Client: Here are the two sequences, beginning with the target, a tetratricopeptide repeat protein from Alistipes, which may be one domain of the full protein.
Target: MGDPADLVALIDAAIESNPENVDLWFGRGRIFFALKQYDESIASFRKVVELKPDLFEGNYYLGVFYTIKADEMNKVMNEKQYSSQAAYDADLKAANAVYMEAIPWFEKAHELKADDFNTLDMLKQLCFRLRDEPGIQEKYDKYFPLWKAAKGE
The binder is a minibinder of 87 residues.
Starting binder: MSVKELIEKLKKAKTMDEAMEIAQETADLAEEEYEEKGELTEEEFTNTFIHVLAILELKGYPGKAANEESDAFIDSLFKRYMRVKSR

Co-folded model of the target and the binder:
């Protein structure tokens, strides 16, 4: 059988032969996500959306992967003991910056599939979390009613 | 048939339809052995899905005829992996 690294090498060789094949970049991103190498997964999906900017799944998963990266940063913070408020605030700001990266990708996904509940659910949750950031309360006010209508409440 | 044996069978599949059938069987067995029986470790479960996803991508890569149906199938397997890992 094989080391997952061998599979990445095979996909990278195929990409070298056909660097504009979106499916290969998609596959690369999925593999790196499963390996918990989120920066490599994000880099692969940024290539997917570069090649096909109107592909719903590319935009949606890019938003998901930024969110999961930030979730892991937040998880590390919750397990850490801080010697100062300034150290905590810096880590919080860094995690929130990564959450902020997810929003425009989910916004594009919503434009591509206006009725996709998972996209609305992610936007509603992110905007609520980040509501103190400039401009985000307005986005929450936009997406929450759409989310509520799609949920069927 | 073990998950490792199914992966070797998957590598040898001659058509995308055959590959998708074997991949489904592999995913079903891996989920059963990981979640229900505790016979796979988290690493073994993850490696199984990495192999399934990568092999399907590589088999689909040369042909345009496998793109939309196989893309949807591969995406469904990835979503399945994510759901299991979130439990």
């Amino acid at each position: 059988m094989g080391d997952p690294a061998d599979l990445v090498a095979l996909i990278d060789a195929a990409i070298e032969s056909n660097p504009e094949n979106v499916d290969l970049w998609f596959g690369r991103g999925r593999i790196f996500f499963a390996l918990k190498q989120y920066d490599e997964s994000i880099a692969s999906f940024r290539k997917v959306v570069e090649l096909k900017p109107d592909l719903f799944e590319g935009n949606y998963y890019l938003g998901v992967f930024y969110t999961i990266k930030a979730d892991e940063m937040n998880k590390v913070m919750n397990e850490k003991q801080y010697s100062s408020q300034a150290a905590y605030d810096a880590d919080l700001k860094a995690a929130n910056a990564v959450y902020m990266e997810a929003i425009p990708w989910f916004e594009k996904a919503h434009e591509l599939k206006a009725d996709d509940f998972n996209t609305l659910d992610m936007l509603k949750q992110l905007c609520f979390r980040l509501r103190d950031e400039p401009g985000i309360q307005e986005k929450y006010d936009k997406y929450f009613p759409l989310w509520k209508a799609a949920k069927g409440e | 048939m073990s998950v490792k044996e199914l992966i070797e069978k998957l590598k040898k599949a001659k058509t995308m339809d055959e590959a998708m059938e074997i991949a489904q069987e592999t995913a079903d067995l891996a989920e059963e052995e990981y979640e229900e029986k505790g016979e796979l470790t988290e690493e073994e479960f993850t490696n199984t899905f990495i192999h399934v996803l990568a092999i399907l991508e590589l088999k689909g890569y040369p042909g345009k005829a496998a793109n939309e149906e196989s893309d949807a199938f591969i995406d469904s397997l990835f979503k399945r992996y994510m759901r299991v890992k979130s439990r």
Where do they meet?

Consultant: Mostly through helices 3 and 4 of the binder. On the target, Leu7, Leu10, Ile11, Ile31, Phe33, Ala34, Leu35 and Phe65 make a largely greasy surface, with Met1, Gly2 and Pro4 at one edge. Asp23, Arg30 and Lys36 add charge, and Tyr61 offers an aromatic ring with a hydroxyl. All the structures and affinity labels we discuss are inferred by computation; nothing has been measured.

Client: The first step is Leu58Pro/Asn67Gln. Leu58, in helix 3, lies against the target's Leu10 and Ile11, while Asn67, in a loop, has no steady partner. What happens?

Consultant: Predicted affinity is far lower, so the parent sequence stays. Pro58 only grazes the target's Leu24, and Gln67 lightly meets Asp23. Binder residues Asn47, Ala54 and Tyr61 also lose contacts. Proline fits poorly inside a helix, which probably contributes, but the two substitutions are not separated here.

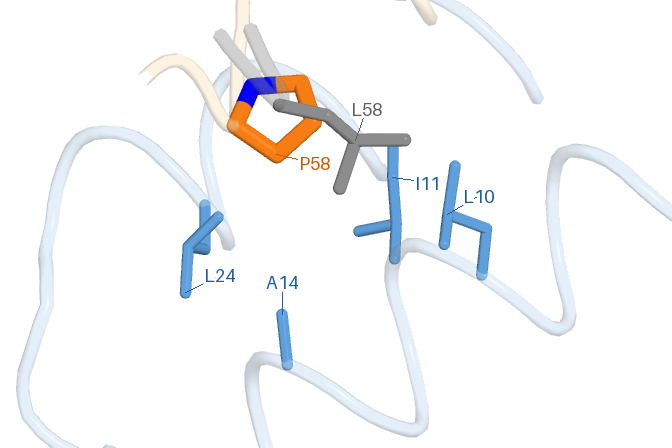
Close-up of Leu58Pro, with the old side chain gray, the new one orange and the target's Leu10, Ile11, Ala14 and Leu24 blue. Here and below, any dashes link polar atoms that lie close in one sampled model; the text follows the consensus of the predictions, so the two can differ.

Client: Next is Phe78Leu/Tyr81Ser, both in helix 4. What do the original side chains do?

Consultant: Phe78 sits among the target's Arg30, Phe33, Tyr61 and Phe65, and Tyr81 rests on Ala34. With both replaced, predicted affinity is far lower and the parent sequence is kept. The model no longer settles on a definite placement, so there are no new contacts to trust. Both substitutions remove an aromatic ring, a plausible cause, though neither can be blamed alone.

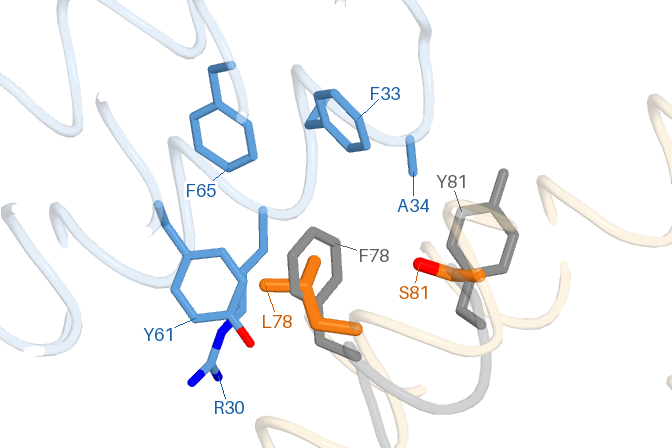
Close-up of Phe78Leu/Tyr81Ser, with the target's Arg30, Phe33, Ala34, Tyr61 and Phe65.

Client: Then Ala54Trp, in helix 3. Ala54 is small and touches the target's Leu7 and Ile31. Does a large ring help?

Consultant: Predicted affinity is far lower, and the parent sequence carries on. Trp54 does touch Leu7, Ile11 and Ile31, but the binder's Ile50 loses Ala34 and its Leu58 loses Ile11. The likely reason is size: the bulky ring seems to gain its contacts at its neighbours' expense.

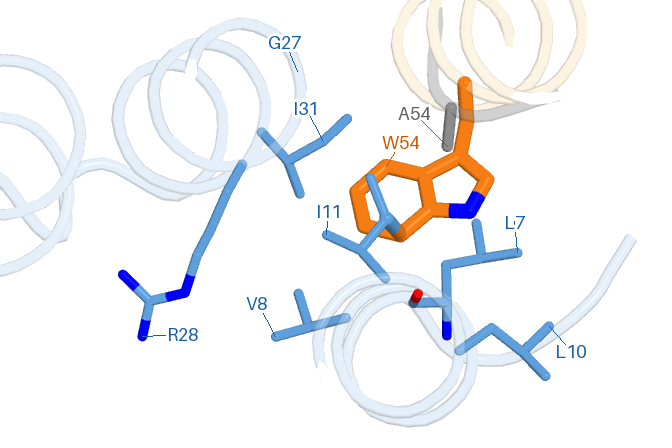
Close-up of Ala54Trp, with the target's Leu7, Leu10, Ile11 and Ile31 among the residues drawn.

Client: What about Asp75Met/Tyr81Ser in helix 4? Asp75 has a salt bridge with the target's Arg30 and a hydrogen bond to its Tyr61, and Tyr81 rests on Ala34.

Consultant: Far lower predicted affinity, so this one is not carried forward. Again the modelled complex has no dependable arrangement. Methionine cannot replace aspartate's charge opposite Arg30, which may matter, but the loss of Tyr81 is mixed in.

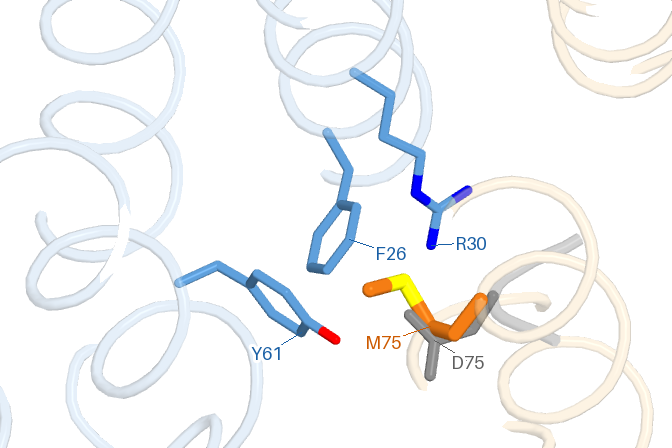
Close-up of Asp75Met, with the target's Phe26, Arg30 and Tyr61.

Client: The following step is Tyr61Arg/Phe78Leu. The binder's Tyr61, in helix 3, lies against the target's Ala14, Asn18 and Leu24. Phe78 still fills its place by Arg30, Phe33, Tyr61 and Phe65.

Consultant: The pair gives far lower predicted affinity, and the parent sequence is unchanged. No reliable new contacts emerge. Two aromatic side chains disappear together, which probably weakens the packing, but their shares cannot be told apart.

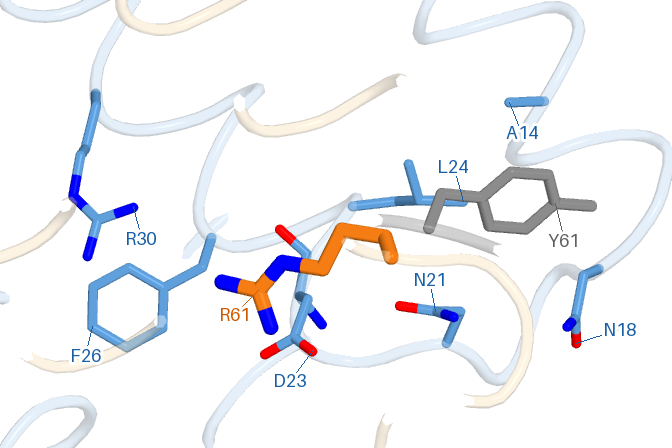
Close-up of Tyr61Arg, with the variant laid onto the earlier design's pose, near the target's Ala14, Asn18, Asp23 and Leu24.

Client: Now Glu8Leu/Asp71Tyr. Glu8, in helix 1, has no steady contact, and Asp71, in helix 4, sits near the target's Asp23, like charge facing like.

Consultant: Predicted affinity is lower, though not drastically, and the parent sequence remains. Tyr71 lies against Asp23 and hydrogen-bonds to it, while Leu8 still finds no partner. However, the binder's Asp75 loses its salt bridge with Arg30. That loss may outweigh the local gain, though the contribution of Glu8Leu is unknown.

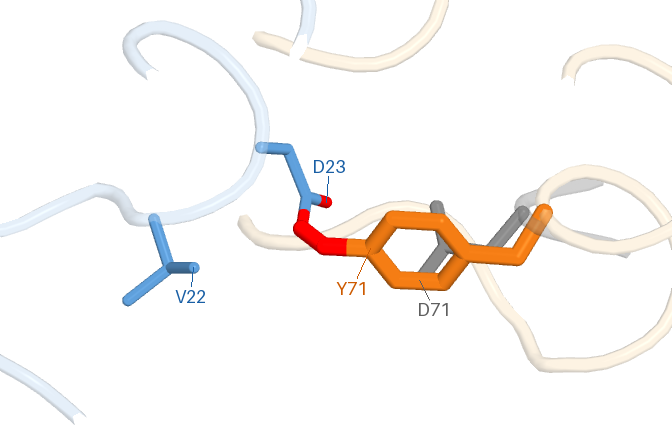
Close-up of Asp71Tyr, with the target's Val22 and Asp23.

Client: Consider Glu57His, in helix 3. Glu57 rests on the target's Gly27 and forms a salt bridge with Arg30. What does histidine do there?

Consultant: Predicted affinity is higher, and Glu57His becomes part of the parent sequence. His57 hydrogen-bonds to the backbone of Asp23 and to Arg30, and it lies against Phe26 and Gly27. A side chain that is both polar and aromatic probably suits this mixed patch, even without the salt bridge.

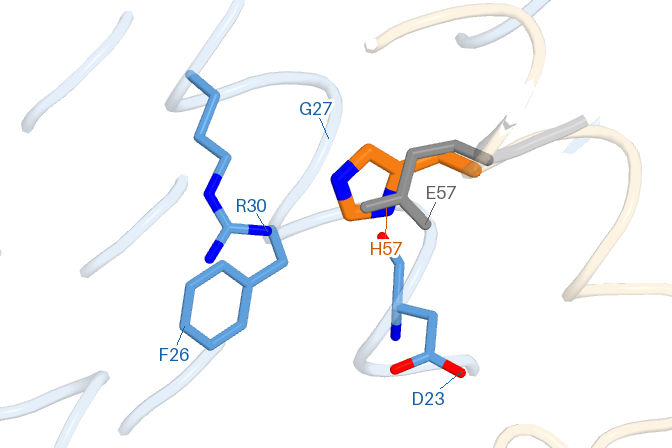
Close-up of Glu57His, with the target's Asp23, Phe26, Gly27 and Arg30.

Client: With His57 in place, the next substitution is Met82Ser in helix 4. Met82 sits against the target's Phe33.

Consultant: It brings far lower predicted affinity and is dropped. Ser82 merely brushes Phe33, and the binder's Thr46 loses its contact with Ala34. Serine is shorter and more polar than methionine, so it likely covers this greasy spot poorly.

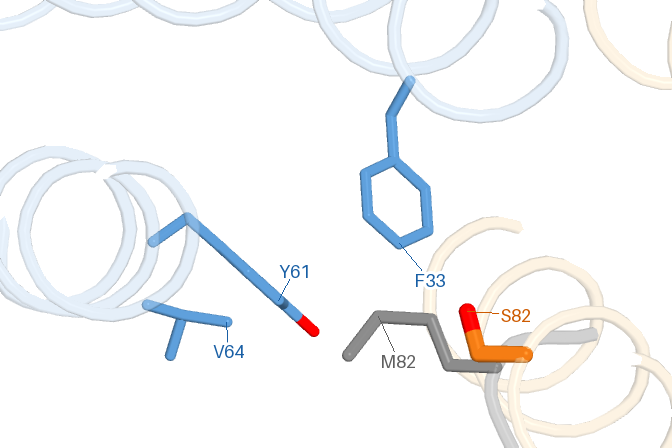
Close-up of Met82Ser, with the target's Phe33, Tyr61 and Val64.

Client: And Glu42Ala/Phe78Tyr? Glu42, in helix 3, now makes only slight contact with the target's Lys36, while Phe78 keeps its aromatic surroundings. Tyrosine at least retains a ring.

Consultant: Even so, predicted affinity is far lower and the parent sequence stands. The model gives no trustworthy placement, hence no new contacts to describe. The added hydroxyl may sit badly in a greasy pocket, but the lost charge at position 42 came with it, so the cause stays open.

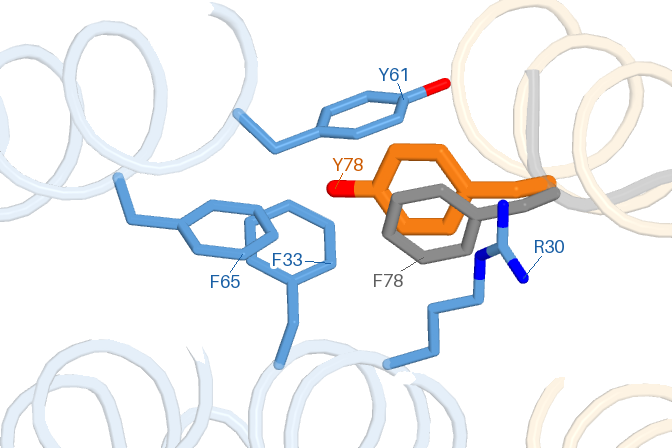
Close-up of Phe78Tyr, with the variant laid onto the earlier design's pose, near the target's Arg30, Phe33, Tyr61 and Phe65.

Client: Take Lys64Asn/Lys79Gln. Lys64, in a loop, has a salt bridge with the target's Asp23, and Lys79, in helix 4, lies along Tyr61 of the target.

Consultant: Predicted affinity is about the same, so the parent sequence is retained. Asn64 has no steady contact, while Gln79 hydrogen-bonds to Tyr61. The new bond may offset the lost salt bridge, or neither may count for much.

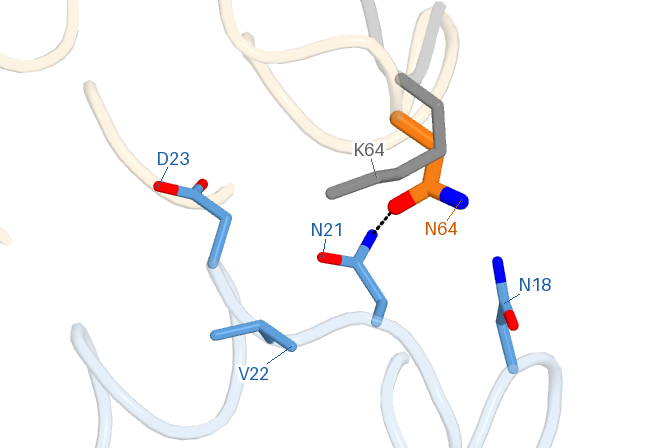
Close-up of Lys64Asn, with the target's Asn18, Asn21, Val22 and Asp23.

Client: Next, His51Arg in helix 3. His51 touches the target's Met1, Gly2 and Leu7 and hydrogen-bonds to the backbone of Gly2.

Consultant: Predicted affinity is lower, and His51 stays. Arg51 keeps the hydrogen bond and the contacts with Met1 and Leu7, but no longer rests on Gly2. A longer, charged side chain may be less comfortable at this edge, though the contacts alone hardly account for the drop.

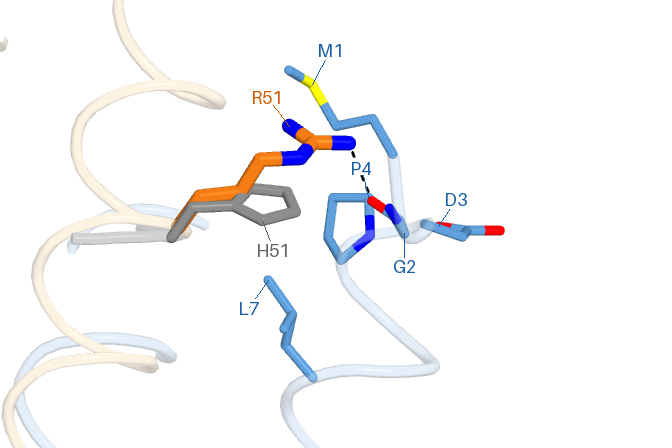
Close-up of His51Arg, with the target's Met1, Gly2, Pro4 and Leu7.

Client: Then Asn47Tyr/Tyr61Val, both in helix 3. Asn47 lies against the target's Met1 and Pro4. In this comparison the binder's Tyr61 only skims Asn21.

Consultant: Far lower predicted affinity, and neither substitution is kept. Tyr47 holds on to Met1 but loses Pro4, and Val61 just reaches Asp23. The backbone of the binder's Gly63 gains a hydrogen bond to Asp23, yet Ile50 loses Pro4 and His51 loses its bond to Gly2. Tyrosine's bulk may disturb this edge, but the smaller side chain at 61 is an equally possible cause.

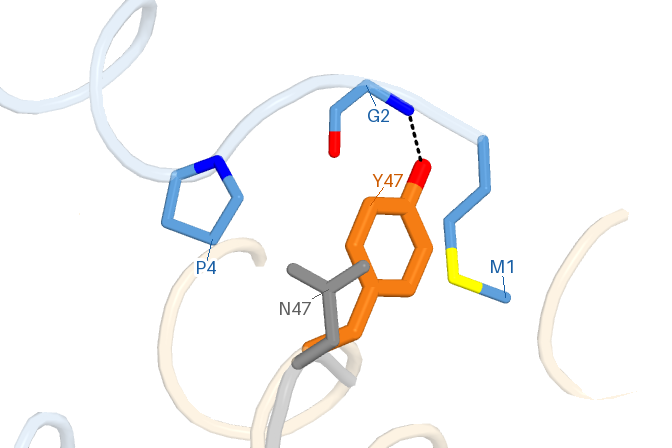
Close-up of Asn47Tyr, with the target's Met1, Gly2 and Pro4.

Client: Leu58Arg comes alone. Leu58 is the helix 3 residue against the target's Leu10 and Ile11.

Consultant: Predicted affinity is far lower, and leucine remains. The modelled partners lose any clear arrangement, so no contacts can be assigned to Arg58. Putting a positive charge against a greasy patch is the probable problem.

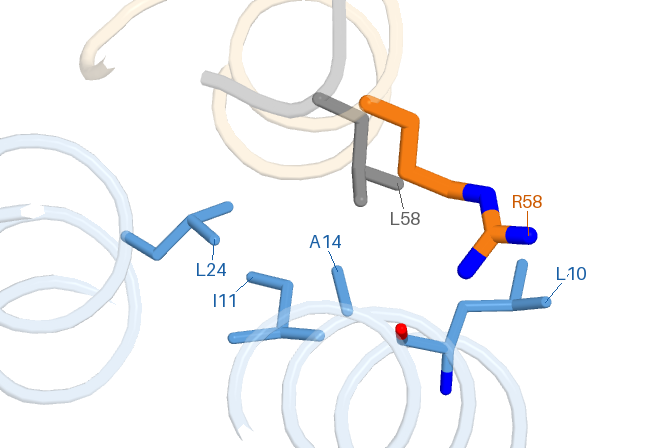
Close-up of Leu58Arg, with the variant laid onto the earlier design's pose, near the target's Leu10, Ile11, Ala14 and Leu24.

Client: Asp75Thr also comes alone. Asp75 pairs with the target's Arg30 and hydrogen-bonds to its Tyr61. Is a polar, uncharged side chain enough?

Consultant: Not by the prediction: affinity is far lower and the parent sequence keeps aspartate. Thr75 retains a hydrogen bond to Arg30 but loses the salt bridge and the contacts with Tyr61. The missing negative charge is the likeliest reason.

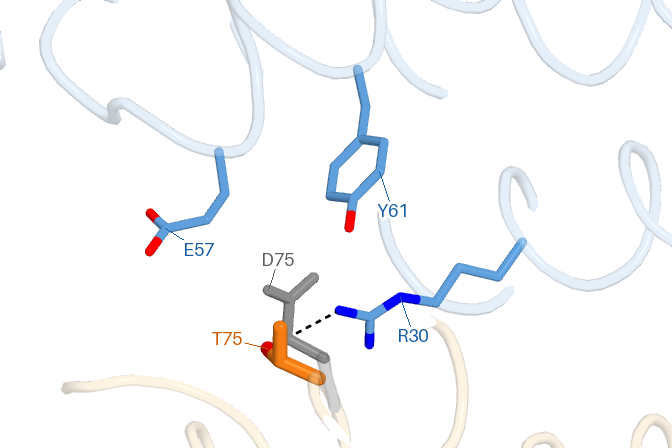
Close-up of Asp75Thr, with the target's Arg30 and Tyr61 among the residues drawn.

Client: How does Tyr61Met/Lys79Phe do? The binder's Tyr61 again has only a light touch on Asn21, and Lys79 lies along the target's Tyr61.

Consultant: Predicted affinity is far lower, so the parent sequence is untouched. Met61 glances against Asp23, and Phe79 still rests on the target's Tyr61. These local contacts do not explain so large a fall, and the pair leaves its source unresolved.

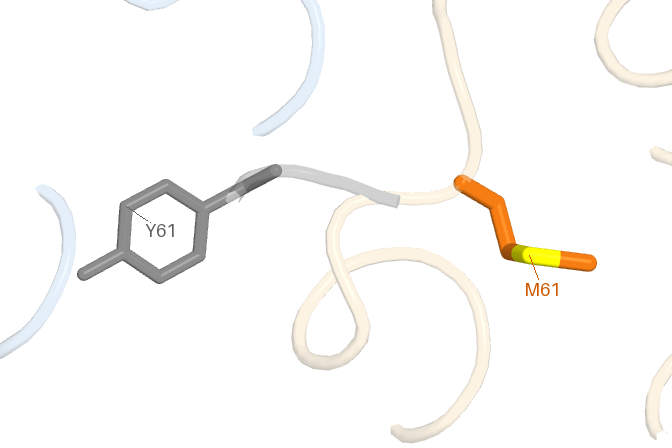
Close-up of Tyr61Met, with the old binder laid onto the new pose and no target residue close enough to be drawn.

Client: A gentler change is Ile74Met in helix 4, where Ile74 sits at the fringe of the target's Arg30.

Consultant: Predicted affinity is lower, and isoleucine stays. Met74 lightly meets both Asp23 and Arg30, so contact is not lost. Nothing in the contacts explains the result.

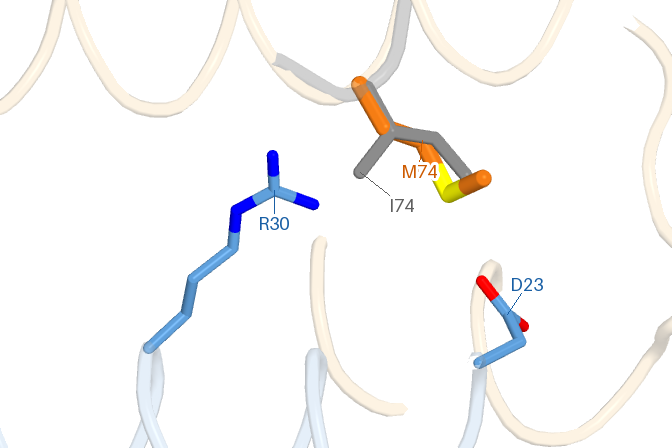
Close-up of Ile74Met, with the target's Asp23 and Arg30.

Client: Ile50Val/Lys64Gly follows. Ile50, in helix 3, rests among the target's Pro4, Ile31, Ala34 and Leu35, and Lys64 pairs with Asp23.

Consultant: Predicted affinity barely moves, and the parent sequence is kept. Val50 still covers Ile31 and Leu35 but gives up Pro4 and Ala34. Gly64 has no steady partner, while the binder's Tyr81 gains a hydrogen bond to the backbone of Ala34. Valine is slightly smaller but still greasy, which may be why the change is tolerated.

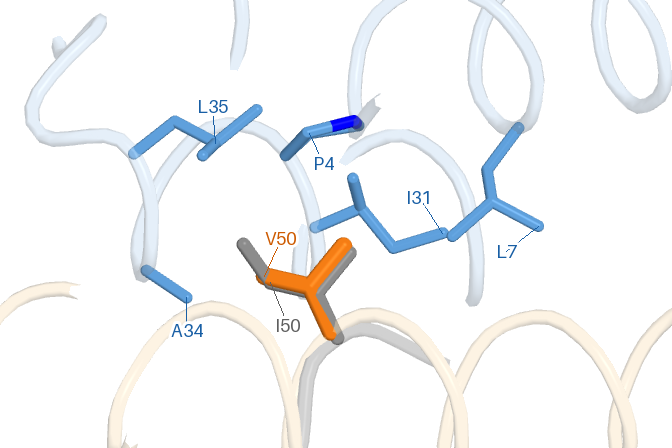
Close-up of Ile50Val, with the target's Pro4, Ile31, Ala34 and Leu35.

Client: Now His51Asn/Asp71Arg. His51 is at the Met1, Gly2 and Leu7 edge, and Asp71 faces the target's Asp23 with the same charge.

Consultant: Predicted affinity is higher, and both substitutions join the parent sequence. Asn51 preserves all of histidine's contacts, including the hydrogen bond to the backbone of Gly2. Arg71 lies against Asp23 and forms a salt bridge with it, though Ala54 loses Ile31. Replacing repulsion with attraction is a likely benefit, but the share due to Asn51 is unknown.

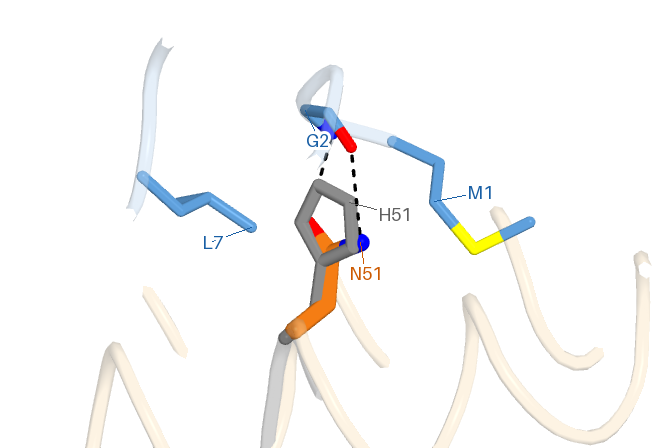
Close-up of His51Asn, with the target's Met1, Gly2 and Leu7.

Client: And Val84Ile, in helix 4, where valine has no steady contact with the target?

Consultant: Predicted affinity is about the same, and valine stays in the parent sequence. Ile84 has no steady contact either, so a small change in size away from the target plausibly has little effect.

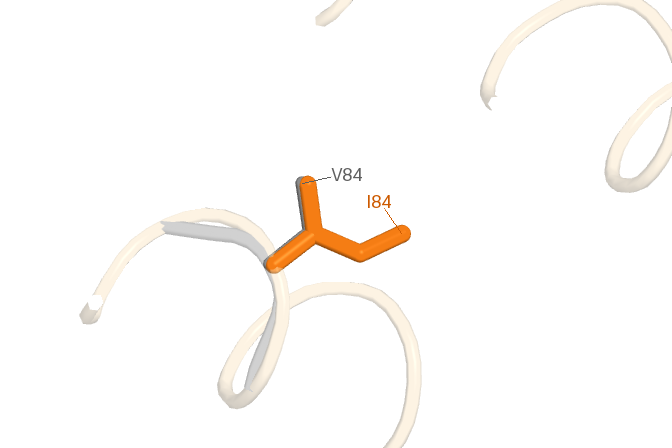
Close-up of Val84Ile, with no target residue close enough to be drawn.

Client: Which sequence is the overall best, then?

Consultant: The one carrying Glu57His, His51Asn and Asp71Arg, with predicted affinity far higher than the starting binder's.
Best design: MSVKELIEKLKKAKTMDEAMEIAQETADLAEEEYEEKGELTEEEFTNTFINVLAILHLKGYPGKAANEESRAFIDSLFKRYMRVKSR

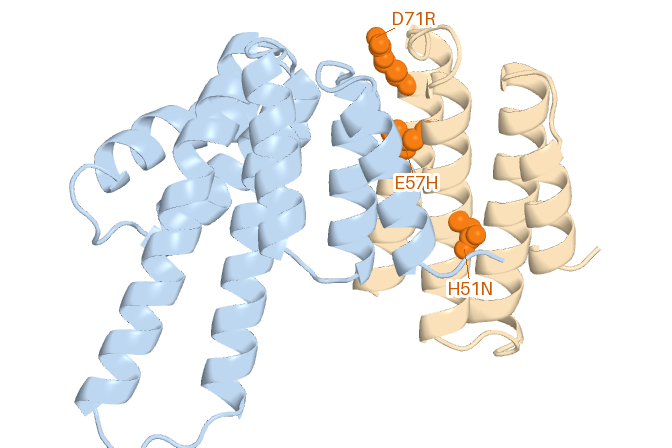
The whole final complex, with the target pale blue, the binder pale orange and the side chains that differ from the start shown as orange spheres.

Client: What does this target want from a binder?

Consultant: The predictions favor a greasy core edged with well-matched polar groups. On the binder, position 58 wants leucine against the target's Leu10 and Ile11; arginine alone is strongly disfavored. Position 82 wants methionine over serine beside Phe33, and position 54 favors small alanine over tryptophan. Position 50 appears to accept valine as well as isoleucine.

Aromatic residues look important at 61, 78 and 81, but every replacement there came with another substitution, so their separate weights are uncertain. At 78, even tyrosine accompanied a large drop.

For charge, keep aspartate at 75 opposite Arg30, since threonine alone is much worse. Histidine at 57 is favored over glutamate, showing that a salt bridge is not always the best answer. Arginine at 71 is a sensible match for Asp23, and asparagine at 51 keeps the Gly2 contact, though that pair was only seen together. Arginine at 51 is disfavored. Lys64 seems dispensable, again with the doubt of paired changes.

Above all, avoid charge on the greasy patch, bulk where helix 3 sits close, and like charges facing each other. Whether any of these designs really binds is still unknown.